# Substitutions in a nanobody against a Caldicellulosiruptor PIN domain nuclease

Target, a PIN domain nuclease from Caldicellulosiruptor, or possibly one domain of it: MRRLRVYLDTSVISHLDHHDNPEYMQITRKFWEELKQGKYNIYISSAVITELNKCKEPKRSRLLEYMSQIEFTRIEINQQVLELAQKYVNECIILSRFFDDAVHIAVESINKCDILVSWNF

Starting nanobody (VHH): QVQLVESGGGSVQAGGSLRLSCAASGSTYSIYALGWFRQAPGKEREGVAALRRAGDRTYYADSVKGRFTVSLDNAKNTVYLQMNSLKPEDTALYYCAALSVLLVTDDVFGGYDYWGQGTQVTVSA

This is the structural model for those sequences.
């Protein structure tokens, strides 16, 4: 059976360490246990990695440890992705204040992932 | 922030075996993969074996597949390279290396940022 291609945005990963809402954090950690089973082809963009690396300690270290527990393909944000994200905003498909979310959607669309996982959608 | 210390190198006759060890310390929580590289005199450094922490998935250079085995002892933060059926062409300085989750690339042997000092393996005919 072909593995599903799953794109994770920053919100999913950041909720692994999200003490303001422990219920969402626990749901996200249960999802992570599922991902660790290796049933999916997981995709994470360079934008997500950059955003996570900006977190303050100890959250940054905890999130990096969670990321080391799964095998993933790194997707680079290139000009094609940025142009598509800008088009989503320009065509009022996505509000301009959500440009980072438009980037994630553009990454998923261009790389033809089967599933986008996000706490924001 | 990661320190790597290799041991287990030495001299052996062709057909023999050696086991290399690499103890990792420091900020090991960010390590995505551990790998073994080698450099023979006059040659470029090459990837030999790599282990990704997720599912303990292993990768080998074609020249060593079936003869070498990489493994990880999580309790000791130690990666091993079991080298069997050694050949004179395996003679090289062997390095342990670690790949940060921040530097993951499509190249199984690419992006390694932490390196040990190396341990010599010499295989005589």
């Amino acid at each position: 059976m072909r593995r599903l291609r799953v794109y994770l945005d920053t919100s999913v990963i950041s909720h692994l360490d999200h003490h303001d809402n422990p219920e969402y954090m626990q749901i996200t950690r249960k999802f992570w246990e599922e991902l660790k089973q290796g049933k999916y082809n997981i995709y994470i963009s360079s934008a997500v990695i950059t955003e996570l690396n900006k977190c303050k300690e100890p959250k940054r270290s905890r999130l990096l440890e969670y990321m080391s527990q799964i095998e993933f393909t790194r997707i680079e944000i290139n000009q094609q992705v940025l142009e598509l994200a800008q088009k989503y905003v320009n065509e009022c498909i996505i509000l301009s204040r959500f440009f980072d979310d438009a980037v994630h959607i553009a990454v998923e669309s261009i790389n033809k992932c089967d599933i986008l996982v996000s706490w924001n959608f | 922030q990661v320190q790597l210390v290799e041991s287990g190198g030495g001299s052996v006759q062709a057909g023999g075996s050696l086991r290399l060890s690499c103890a990792a310390s420091g900020s090991t929580y960010s390590i995505y993969a551990l790998g073994w590289f080698r450099q023979a005199p006059g040659k470029e450094r090459e990837g030999v074996a790599a282990l990704r922490r997720a599912g303990d998935r292993t990768y080998y250079a074609d020249s060593v597949k079936g003869r070498f085995t990489v493994s990880l002892d999580n309790a000791k933060n130690t990666v091993y390279l079991q080298m069997n059926s050694l050949k004179p062409e395996d003679t090289a300085l062997y390095y342990c290396a670690a790949l940060s989750v921040l530097l993951v690339t499509d190249d199984v042997f690419g992006g390694y940022d932490y390196w040990g000092q190396g341990t010599q393996v010499t295989v005589s005919a």

The site centred on the target's helix from R60 to Q69, the loop I70–F72 and the strand residues T73 and R74. From the binder's CDR1, Y29 and S30 lay against the helix and Y32 against the loop. CDR2 surrounded the target's E71, while CDR3 brought V101, L102 and V104 onto a hydrophobic patch formed by the target's L64, M67 and F72. Numbering is sequential along each chain and follows no antibody scheme.

All structures and binding outcomes here were predicted computationally, and none came from an assay.

## Y29W/Y32N

The binder bearing Y29W/Y32N was predicted to bind far worse than the starting design, which remained the running best. Y29 had hydrogen-bonded to the target's S61 and rested against E65, while Y32 had covered the target's E71 and F72 and bonded to the F72 backbone. The variant could not be placed reliably. Asparagine was probably too short to replace the ring, although either substitution could have been responsible.

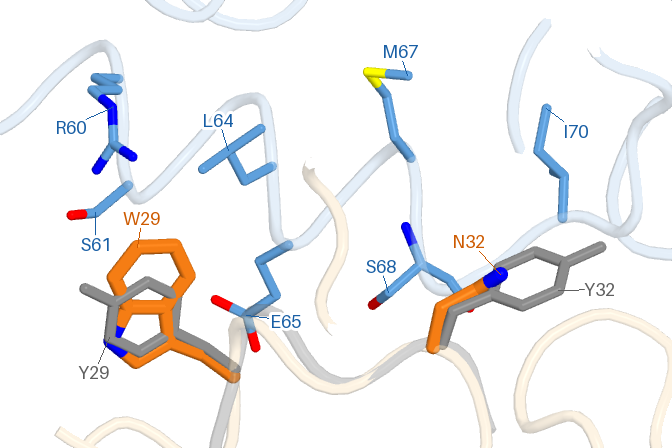
Y29W/Y32N laid onto the starting pose near the target's S61, E65 and I70, with old side chains gray, new ones orange and target residues blue. Throughout, dashed lines are the polar contacts of just the one model drawn; the description keeps to bonds found in a majority of the models.

## L103E/D106E

For L103E/D106E, the predicted strength of binding was about unchanged, and the pair was not kept. Binder residue 103 grazed the target's R74 before and after, with no salt bridge from the new glutamate. Residue 106 lost a marginal contact with the target's T73, and the binder's A54 gained one with Q69.

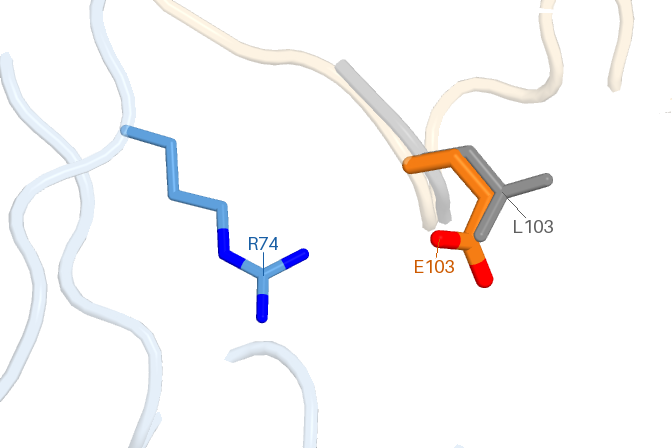
L103E beside the target's R74.

## V101F/D106L

The computed outcome for V101F/D106L, against the running best, was a large loss. V101 had nestled among the target's L64, M67 and F72, whereas D106 had only brushed T73. No dependable pose emerged, plausibly because phenylalanine needed more room than the patch offered.

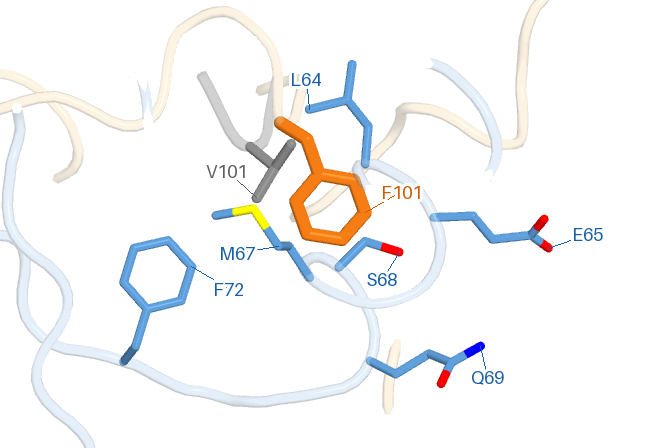
V101F laid onto the starting pose among the target's L64, M67 and F72.

## Y59Q/V104I

The Y59Q/V104I binder was expected to hold the target far less well than the running best. Y59 had hydrogen-bonded to the target's E71, and V104 had leaned on F72. The variant's placement was uncertain, so a shortened donor could not be distinguished from a crowding methyl group as the cause.

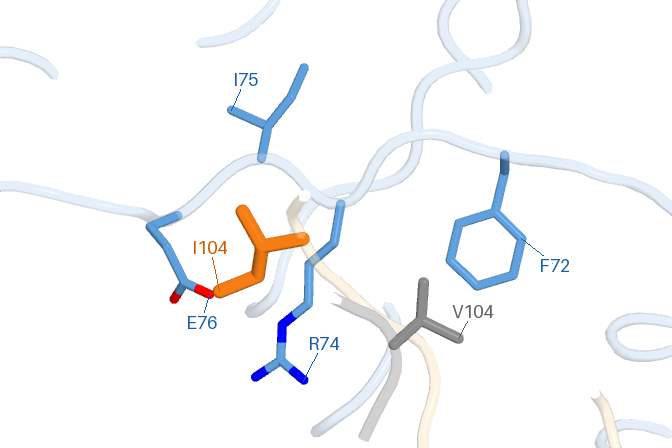
V104I overlaid on the starting pose near the target's F72 and R74.

## Y32S/L102S

With Y32S/L102S, modelled binding weakened sharply. Y32 had covered the target's E71 and F72, and L102 had lain against N53 and L64, with a backbone hydrogen bond to R74. There was no trustworthy pose, but two serines would presumably have given up much of that nonpolar packing.

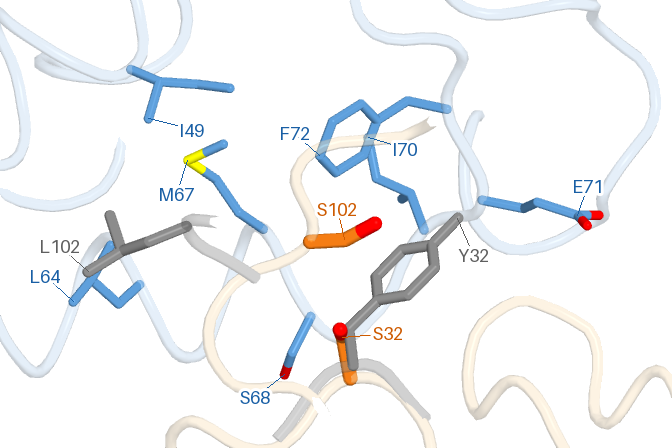
Y32S/L102S laid onto the starting pose near the target's L64, E71 and F72.

## A54G/V101I

The predicted result for A54G/V101I was a heavy loss relative to the running best. A54 had touched the target's I70 and E71, and V101 had occupied the hydrophobic patch. Even these small changes left the binding mode unresolved. Glycine may have loosened CDR2, or isoleucine may have overfilled the space beside the target's M67.

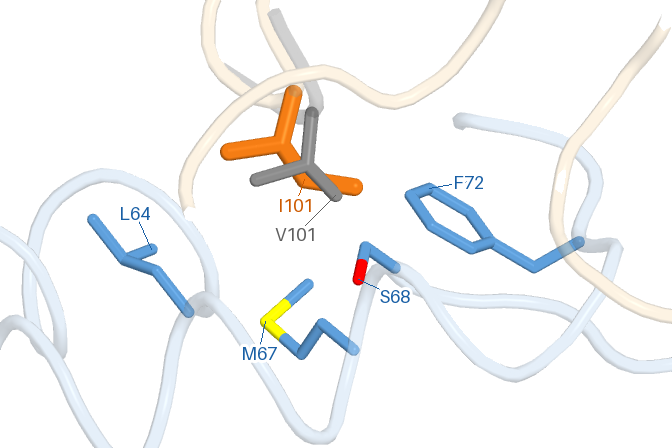
V101I among the target's L64, M67, S68 and F72.

## Y29F/L102N

The nanobody carrying Y29F/L102N was computed to bind far more weakly than the running best. Phenylalanine lacked the hydroxyl with which Y29 could bond to the target's S61, and asparagine put a polar amide where leucine had met the target's L64. Either could have mattered, and no reliable complex was available to separate them.

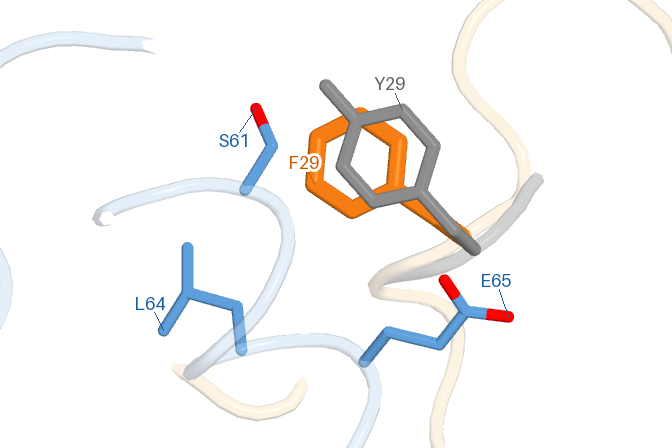
Y29F beside the target's S61, L64 and E65.

## S30I/Y32R

For S30I/Y32R, predicted affinity fell steeply. S30 had sat against the target's L64, and Y32 against E71 and F72. Isoleucine beside leucine and arginine beside glutamate looked complementary, yet the variant found no convincing pose, suggesting that shape counted for more here than such pairing.

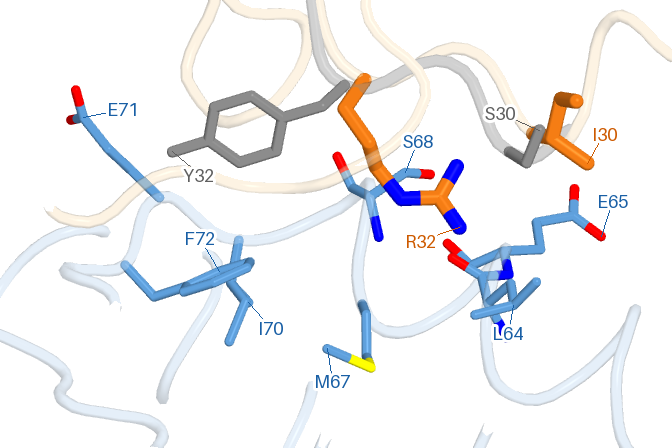
S30I/Y32R overlaid on the starting pose near the target's L64, E71 and F72.

## Y29W/I31T

The modelled outcome for Y29W/I31T was a loss, so the starting design was still the running best. W29 kept the packing against the target's S61 and E65 and the backbone bond to S68, but lost the hydrogen bond to S61. Binder residue 31 only skimmed S68 in either form, making that missing bond the likelier cause. Since tryptophan was accommodated here, Y32N probably contributed to the larger loss with Y29W/Y32N.

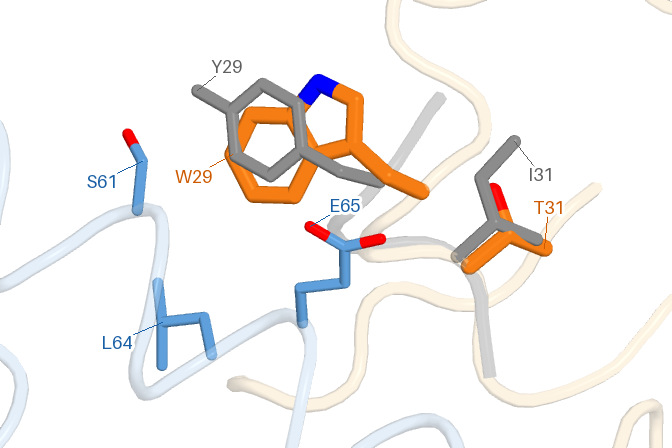
Y29W/I31T with the target's S61, L64 and E65.

## A54W/V104R

The binder with A54W/V104R was predicted to engage the target far less well than the running best. A54 had fitted against the target's I70 and E71, and V104 against F72. The new contacts could not be assigned, but bulk at the first position or charge at the second could have disrupted that close approach.

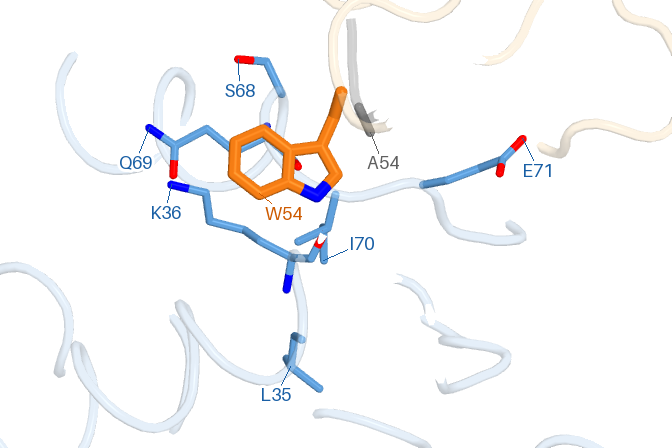
A54W laid onto the starting pose near the target's Q69, I70 and E71.

## G55N/D107S

For G55N/D107S, the predicted strength of binding grew, and this variant became the running best. G55 had made no persistent contact, whereas N55 hydrogen-bonded to the target's E71, an amide donor suiting the carboxylate. The binder's V101 also traded contact with F72 for S68. The new bond was the simplest explanation, although removing a charge at binder position 107, which never held a stable contact, may have helped.

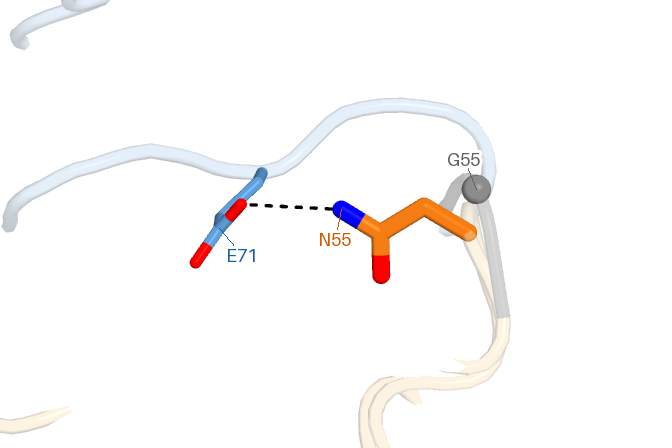
G55N beside the target's E71.

## R52I/L103N

The computed outcome for R52I/L103N, compared with the G55N/D107S design, was a gain, and both substitutions were carried forward. R52 had formed a salt bridge with the target's E71, while I52 simply packed against it. Binder residue 103 still only grazed R74, and L102 lost a contact with the target's I49. These contacts did not explain the gain, though the binder's N55 and R57 may have made the salt bridge dispensable.

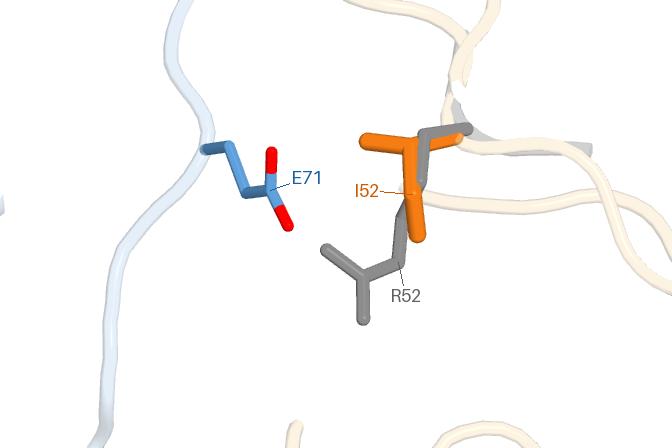
R52I beside the target's E71.

## D106N/V108P

The binder bearing D106N/V108P was predicted to bind better than the running best and replaced it. D106 had made no lasting contact in that design, but N106 settled against the target's T73 and R74 and hydrogen-bonded to the R74 backbone. Unlike aspartate, asparagine can donate to a backbone carbonyl, which may have suited this strand. Binder residue 108 had no stable contact before or after, although proline could have stiffened CDR3.

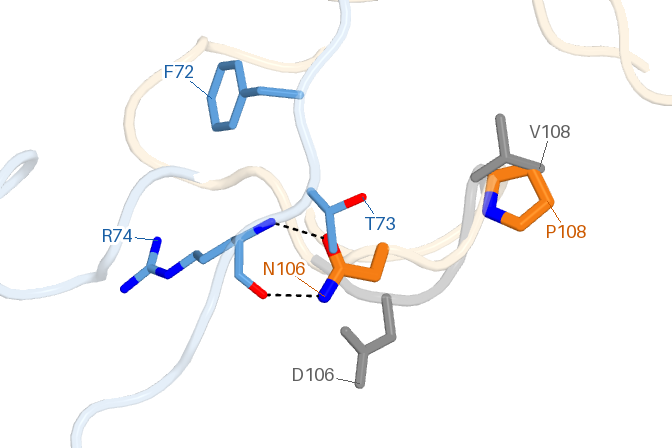
D106N/V108P with the target's F72, T73 and R74.

## Y29F/Y32T

With Y29F/Y32T, expected binding dropped far below that of the running best. Y29 had bonded to the target's S61 while lying against L64 and E65, and Y32 had still held E71 and F72. The variant had no credible pose, consistent with the earlier losses whenever either tyrosine was replaced.

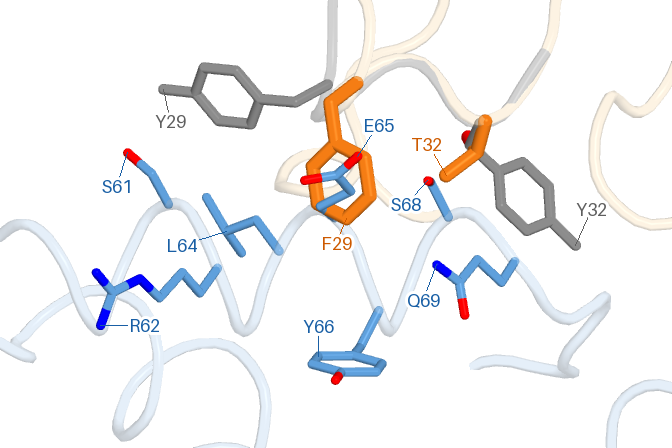
Y29F/Y32T laid onto the earlier design's pose near the target's S61, L64, E65 and S68.

## I52V/V101H

The predicted outcome for I52V/V101H was a large loss against the running best. I52 had rested on the target's E71, and V101 on L64, M67 and S68. The complex could not be modelled with confidence. Histidine, like phenylalanine and isoleucine before it, may have been too large at 101, but shortening residue 52 could also have contributed.

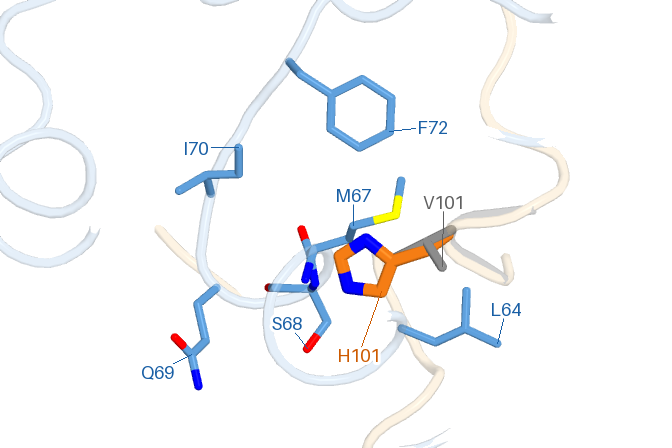
V101H laid onto the earlier design's pose among the target's L64, M67 and S68.

## The final design and what the target favors

The overall best design carried R52I/G55N/L103N/D106N/D107S/V108P. It was predicted to bind far better than the start, with a confidently modelled interface.

Final sequence: QVQLVESGGGSVQAGGSLRLSCAASGSTYSIYALGWFRQAPGKEREGVAALIRANDRTYYADSVKGRFTVSLDNAKNTVYLQMNSLKPEDTALYYCAALSVLNVTNSPFGGYDYWGQGTQVTVSA

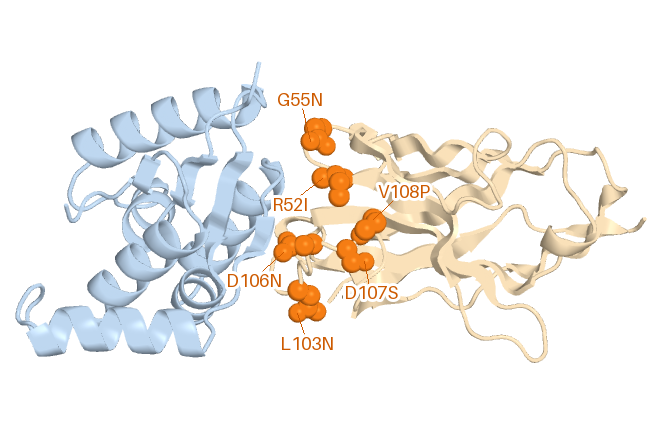
The final complex, with the target pale blue, the binder pale orange and the side chains that differ from the start as orange spheres.

Because substitutions always came in pairs, preferences at single positions remained inferences. The predictions favored keeping tyrosines at binder positions 29 and 32, each combining ring packing with a hydrogen bond, and the aliphatic V101, L102 and V104 over the target's L64, M67 and F72. They also favored leaving the closely fitting S30 and A54 alone.

Predicted gains came around this core. The target's E71 was best served by the binder's N55 and R57 as polar partners, with I52 packed alongside, and the T73–R74 strand by a neutral amide at 106. The predictions disfavored variants that replaced either CDR1 tyrosine, enlarged V101 or V104, or put polar side chains in place of the hydrophobic CDR3 contacts.